A methionine in a loop, flanked by isoleucine and leucine, gives this site an oily centre amid acidic side chains. The target is a two-component transcriptional regulator of the winged helix family from Candidatus Woesebacteria, possibly just one domain of it. All structures and binding outcomes here are computer predictions, not measurements.

Target sequence: MKKVLVVDDDPDLQKIYSEKLTASGYETLLAPDATQALYLAKNNKPDLILLDIMLPPGANGFDVYEELQKDDDLKNIPVIVFTNLDTEKDMAEQMGIKDYIIKAELTPAQIVERVKEKIGS

Starting binder, an 87-residue minibinder: SSLYAYIDEMNEREYRKVRRAHRKFRERMREVFERLFREYERKLRRAGGDPRENRRLFHEFMEELYRYYKRFRKEFKREVRRILRER

Modelled complex:
């Protein structure tokens, strides 16, 4: 069973994407901040990470991505930036992040299809 | 949840209203981003290239941006709930 880590501080969104991903056959891991994101990534080695940039103070989603890139076991995990905003897109691209989704522009089913495109079922 | 969870269940009219509200949320955030980014750039120039100070300034900028983000997101979510109550 493939694992998807969802990093987002919005509990309503976490619930919905957990339900949709689980219904599609994925194990879902939920992190509300950067500290938990890195802990869960290291301890579970997810197959894909849905990463919001706007996270609670301490560390942001760019910090999470940067730390993933430093770890040989984690640097090849596909990352989709999944955010409410378009203002971080240029910075994400400069860091080598190819997949950027604005949450309101895709339905939950379409997000799950993007996950399937990246890692299969 | 009510915002993102129900996009599949919204009719076309509701969906258009939610997309418009989300666009306004993004536009407000863009205005704040541009102002805070200019302030951040000025501080970087004064810091003289010190990597620790540059990183501290970047995190300060992102944390201030996050405070506006939370407020505007709450307002956006309130508007979505209002749209859905009209069902």
């Amino acid at each position: 069973m493939k694992k998807v880590l969802v990093v987002d501080d919005d509990p309503d969104l976490q619930k919905i994407y957990s339900e949709k991903l689980t219904a599609s056959g994925y194990e879902t891991l939920l992190a509300p901040d950067a500290t938990q994101a890195l802990y869960l990534a290291k301890n579970n080695k997810p197959d894909l990470i849905l990463l919001d940039i706007m996270l609670p103070p301490g560390a942001n989603g760019f910090d999470v991505y940067e730390e993933l890139q430093k770890d040989d076991d984690l640097k090849n995990i596909p990352v989709i930036v999944f955010t409410n905003l378009d203002t971080e897109k240029d910075m994400a691209e400069q860091m080598g992040i190819k997949d950027y989704i604005i949450k309101a522009e895709l339905t939950p089913a379409q997000i799950v299809e993007r996950v399937k495109e990246k890692i299969g079922s | 949840s009510s915002l993102y969870a129900y996009i599949d269940e919204m009719n076309e009219r509701e969906y258009r209203k939610v997309r418009r509200a989300h666009r306004k949320f993004r536009e407000r955030m863009r205005e704040v981003f541009e102002r805070l980014f200019r302030e951040y750039e000025r501080k970087l120039r004064r810091a003289g290239g010190d990597p620790r100070e540059n990183r501290r300034l970047f995190h300060e900028f992102m944390e201030e941006l996050y405070r506006y983000y939370k407020r505007f997101r709450k307002e956006f979510k309130r508007e979505v709930r209002r749209i859905l109550r009209e069902r």

The binder's third helix crosses that methionine, target M54, while its second follows the target's N84–T87 loop. Replacements are always in the binder, and each variant is compared with the baseline, the best design so far.

## Positions 25, 30, 33 and 69

What does F25L+R30Y+F33M+Y69L do to the starting design? Predicted affinity decreases sharply. In the second helix, L25 lets go of target N84 and L85, and Y30 gives up the salt bridge to target D86. In the third, L69 keeps target M54 but cannot hydrogen-bond to N84. The binder shifts, and no single replacement can be blamed.

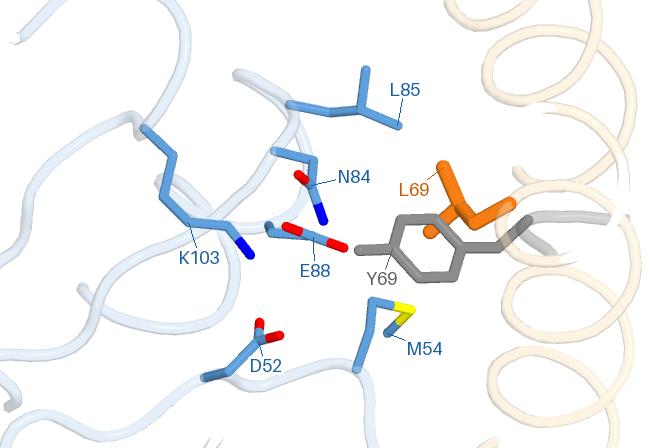
Y69L near target M54, N84 and L85, with the old side chain gray, the new one orange and target residues blue. Only one of the repeated predictions is pictured each time, with dashes for its possible hydrogen bonds; only those that persist from model to model count as bonds in the text.

## Positions 2, 6, 33 and 62

How does S2P+Y6Q+F33H+M62F fare? It scores above the starting design and becomes the baseline. Positions 2 and 6 make no lasting contact, and H33 keeps target T87 while losing M91. In the third helix, methionine reached target N60 and F62; phenylalanine adds I53, M54 and E88. A broad ring plausibly fills this largely hydrophobic patch better, though the replacements share the credit.

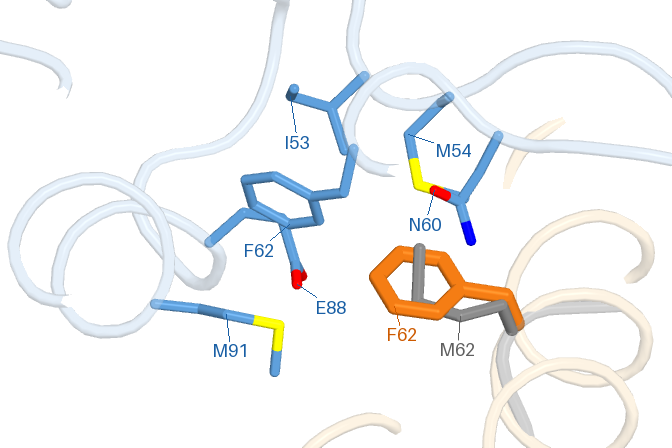
M62F among target I53, M54, N60, F62 and E88.

## Isoleucine at 62

Can another hydrophobic residue serve here, as in F62I? The replacement is expected to reduce affinity greatly. Isoleucine holds none of the ring's contacts, and nearby binder F58 and H59 lose target M91 and D63. The short, branched side chain apparently lacks the reach this patch needs.

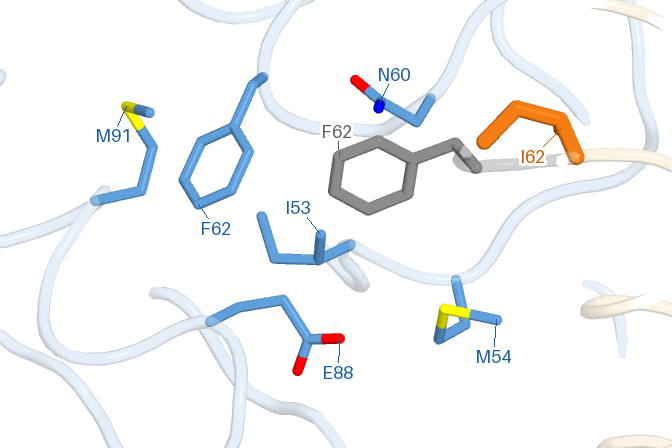
F62I beside target I53, M54, N60 and F62.

## Positions 30, 33, 62 and 73

What about R30D+H33M+F62I+R73Q? This variant scores far below the baseline. D30 and Q73 forfeit salt bridges to target D86 and D9, I62 reaches only target N60, and the binder moves. Since F62I is costly alone, the other replacements' effects remain unclear.

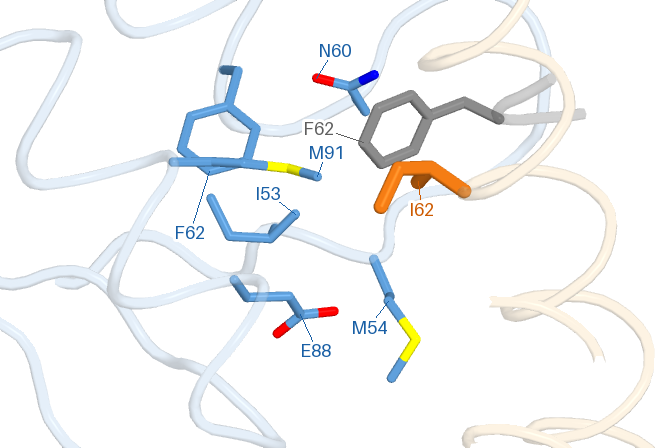
F62I with target M54, N60, F62 and E88.

## Positions 1, 25, 26 and 58

Where does S1T+F25L+R26F+F58H leave the design? Predicted affinity falls steeply. F26 spreads over target N84–D86, I102 and A104, which arginine only grazed, and H58 trades hydrophobic contacts for a hydrogen bond to target N60. However, binder positions 22 and 25 stop nestling against target N84. The new contacts seem not to repay the losses.

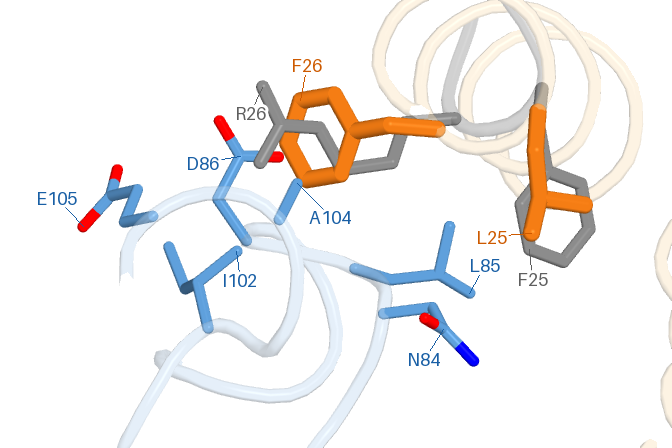
R26F and F25L near target N84, L85, D86 and A104.

## Phenylalanine at 69

What follows from Y69F, which removes one hydroxyl? A large decrease in predicted affinity. The ring still meets target M54 and N84, but loses L85 and the hydrogen bond to N84. Binder H22 also releases N84, suggesting that the hydroxyl helps organize a polar network around this asparagine.

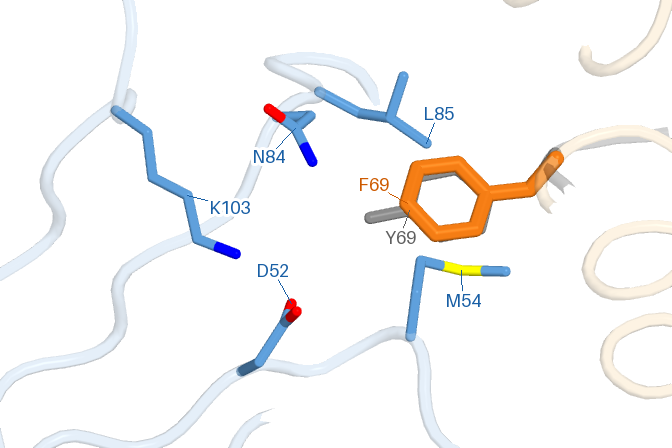
Y69F beside target M54, N84 and L85.

## Lysine at 65

What happens when L65K puts a charge in the third helix? Predicted affinity increases, and the variant becomes the baseline. Leucine touched only target M54. Lysine keeps that contact and adds a hydrogen bond to target T87 and a salt bridge to E88. Its hydrocarbon stem and charged tip appear well suited to a boundary between oily and polar surfaces.

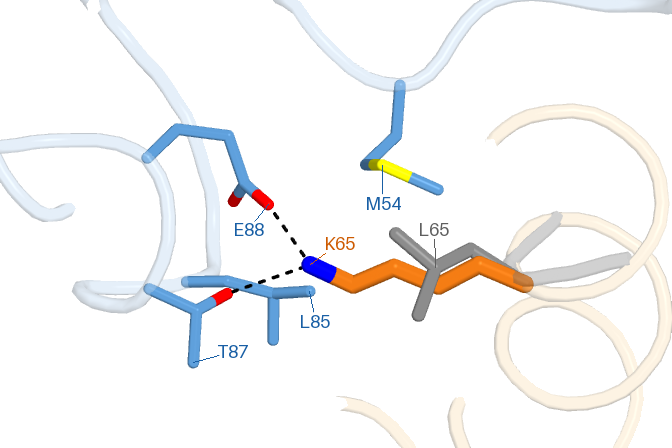
L65K with target M54, T87 and E88.

## Positions 3, 15, 22 and 26

How does L3F+Y15R+H22D+R26Y compare? It scores below the baseline. F3 gains target L13 and Y26 hydrogen-bonds to target D86, but R15 and D22 lose hydrogen bonds to the target's A104 backbone and N84, respectively. The binder shifts, so the cost may be spread across the interface.

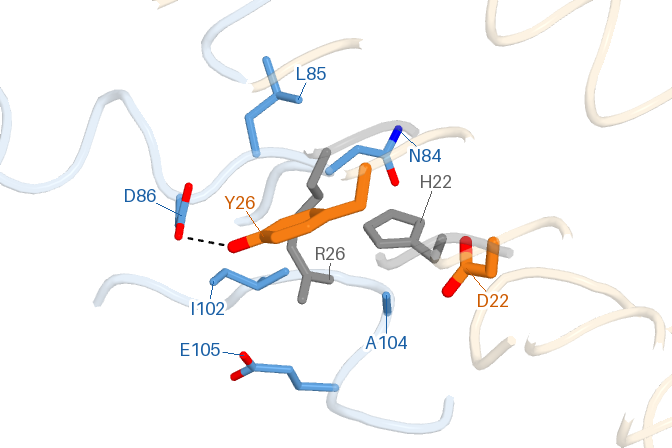
R26Y and H22D near target N84, D86 and A104.

## Positions 19, 26, 62 and 63

What comes of R19P+R26K+F62L+E63A? Affinity is expected to drop substantially. K26 forms a salt bridge with target E105, but L62 retains only target N60, and A63 loses the hydrogen bond to the target's G58 backbone. Leucine's poor coverage echoes isoleucine's, although proline may also strain the second helix.

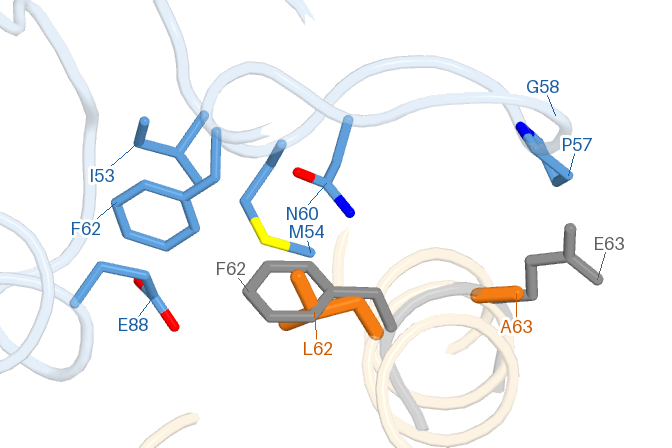
F62L and E63A near target M54, P57, G58 and N60.

## Isoleucine at 26

What does R26I do by itself? Predicted affinity decreases. Isoleucine settles against target L85, where arginine only skimmed the surrounding surface. Yet binder H22 loosens against target N84, and binder R30 and K65 lose contacts with target T87. The local gain seems to unsettle its neighbours.

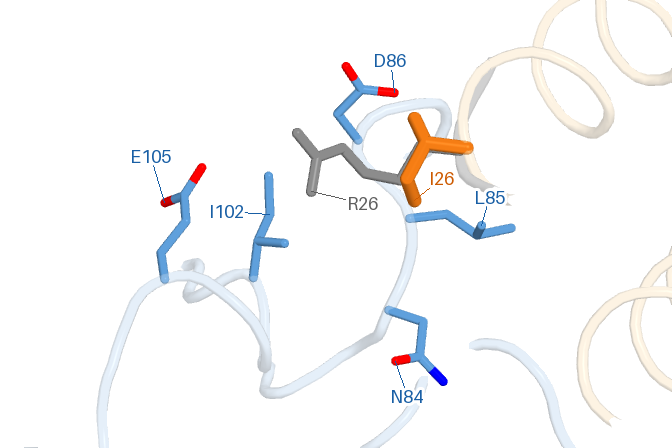
R26I beside target N84, L85 and D86.

## Lysine at 19

Does R19K change anything? Predicted affinity is about the same, and the baseline stays. Arginine brushes target A104 and E105, lysine only A104. Either positive side chain seems acceptable at this edge.

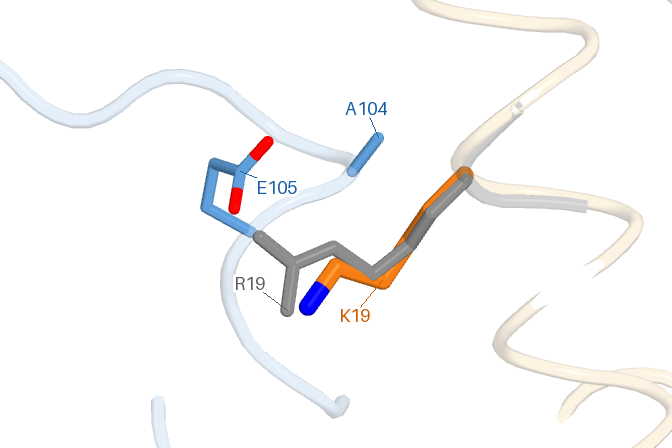
R19K near target A104 and E105.

## Aspartate at 63

How does the shorter acid of E63D perform? It scores level with the baseline and is not retained. The binder's aspartate keeps target P57 but misses the hydrogen bond to the G58 backbone, which therefore looks dispensable.

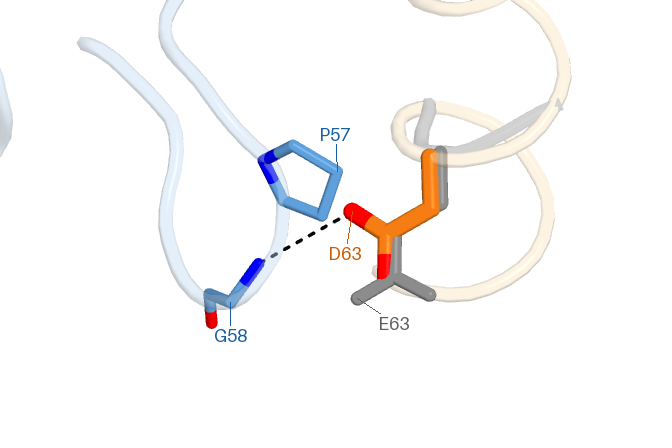
E63D beside target P57 and G58.

## Positions 3, 25, 63 and 73

What is the effect of L3R+F25S+E63K+R73E? The combination is expected to reduce affinity severely. E73 replaces a salt bridge with a negative charge beside target D9 and D10, a likely source of repulsion. S25 loses target N84, and binder K65 slips from target M54 and T87. Binder K70 picks up target D9, evidently without making up the difference.

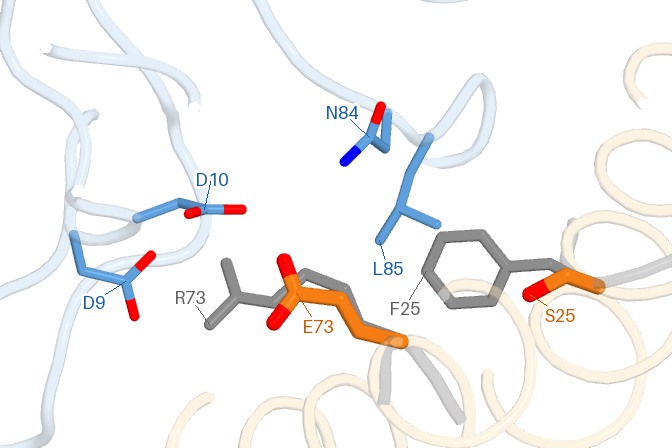
R73E and F25S with target D9, D10, N84 and L85.

## Arginine at 24

And K24R, in the second helix? Predicted affinity is essentially unchanged, so lysine stays. Neither side chain holds onto the target, and the charge is conserved.

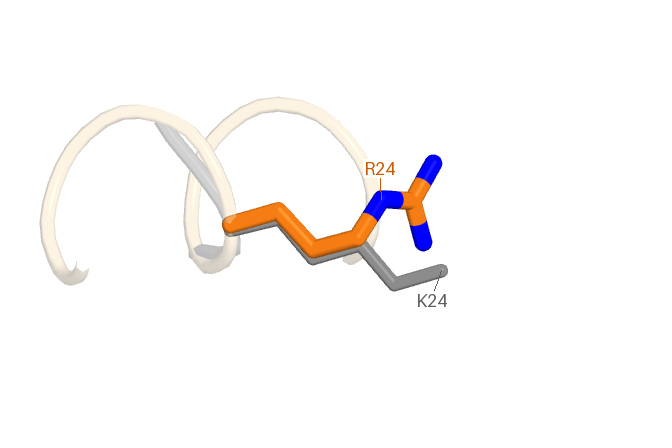
K24R, with no target residue close enough to draw.

## Arginine at 34

What does reversing a charge with E34R bring? The variant scores alongside the baseline and is not kept. Neither residue engages the target, suggesting that added positive charge needs a partner within reach.

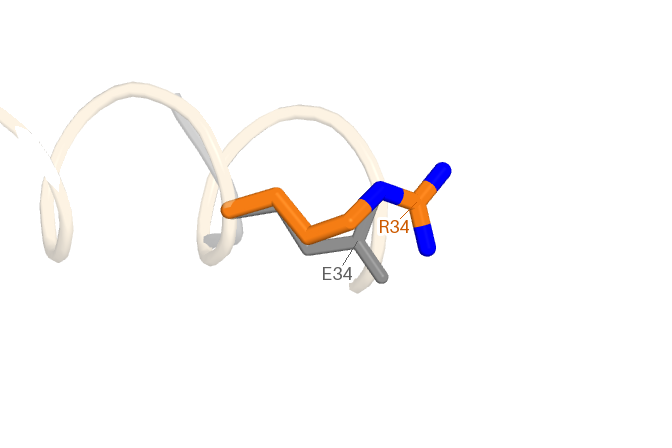
E34R, with no target residue near enough to show.

## Positions 7, 8, 22 and 26

How does I7V+D8L+H22L+R26Y turn out? Predicted affinity goes down. V7 and L8 lean on target I16, and Y26 covers target N84, L85 and A104. In exchange, position 8 loses its salt bridge to target K20 and position 22 its hydrogen bond to target N84. Added hydrophobic contact apparently does not offset these losses.

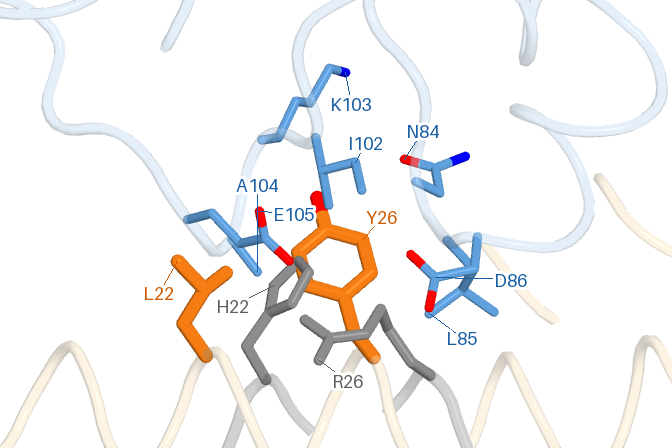
R26Y and H22L near target N84, L85 and A104.

## Phenylalanine at 33

What if H33F restores the starting residue? Predicted affinity decreases markedly. Histidine rested against target T87; phenylalanine lies against M54 and L85 instead, while binder K65 loses M54 and its hydrogen bond to T87. The ring may crowd the lysine, so histidine's advantage could depend on that neighbour.

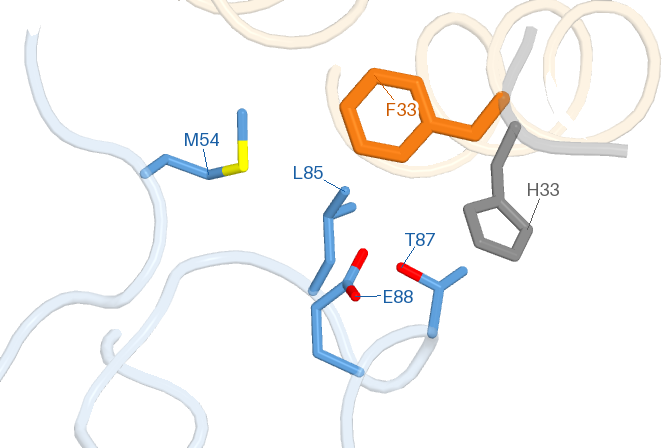
H33F among target M54, L85, T87 and E88.

## Positions 5, 8, 58 and 81

Where does A5N+D8E+F58W+R81Q land? It scores about even with the baseline, which stands. W58 keeps target M91, adds N60 and F62, and hydrogen-bonds to target D63. Meanwhile, E8 and Q81 lose salt bridges to target K20 and D12. Gains and losses may cancel, or each may be small.

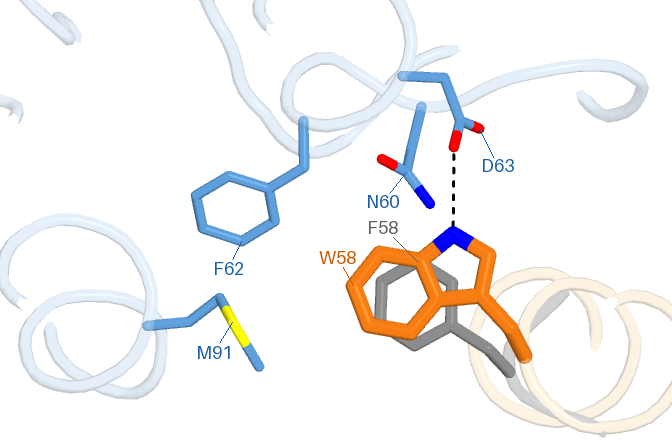
F58W with target N60, F62, D63 and M91.

## Positions 30, 65, 66 and 77

What does R30N+K65Y+Y66M+K77Y yield? It scores far below the baseline, and its placement is too uncertain to describe new contacts. The replaced basic residues formed salt bridges with target D86, E88, D10 and D12. Binder Y66 covered target M54–P57 and hydrogen-bonded to D9. Removing them together plausibly leaves too little to orient the binder.

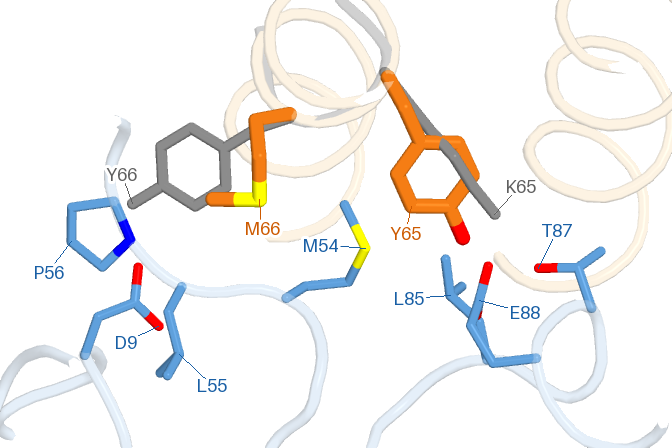
K65Y and Y66M, laid onto the baseline's pose, near target D9, M54, P56 and E88.

## What the predictions favor

The best design carries S2P+Y6Q+F33H+M62F+L65K. It scores far above the start, with a confidently predicted interface.

Final sequence: SPLYAQIDEMNEREYRKVRRAHRKFRERMREVHERLFREYERKLRRAGGDPRENRRLFHEFFEEKYRYYKRFRKEFKREVRRILRER

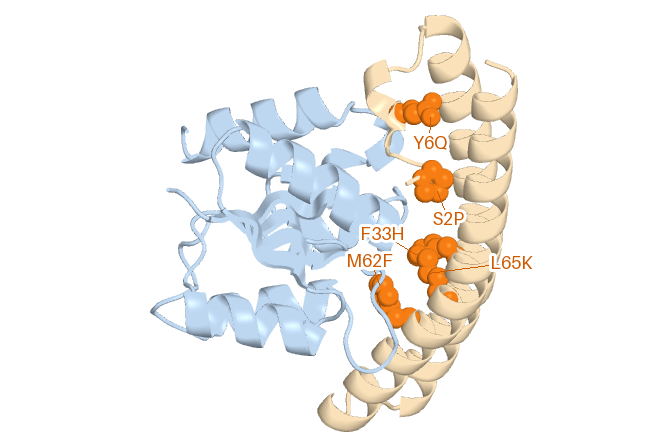
The final complex, with the target pale blue, the binder pale orange and side chains that differ from the start as orange spheres.

The predictions favor a third helix that surrounds target M54 with side chains matched to their neighbours. Binder position 62 wants phenylalanine's broad ring, 65 a lysine reaching target T87 and E88, and 69 a tyrosine whose hydroxyl meets target N84. Binder Y66 covers the M54 loop, though it is never replaced alone.

In the second helix, histidine at 33 suits the neighbouring lysine, and arginine at 26 outperforms isoleucine despite its faint contacts. Combined variants also argue, less directly, for keeping binder H22 and F25 against target N84, and positive charges at 30, 73 and 77 facing the target's aspartates. Positions 19, 24, 34 and 63 tolerate the polar replacements tested singly.

The changes to avoid are branched aliphatic residues at 62, loss of the hydroxyl at 69, phenylalanine at 33 beside K65, and probably an acid facing target D9 and D10. Extra hydrophobic contact is not favored when it costs the polar network around target N84 and T87.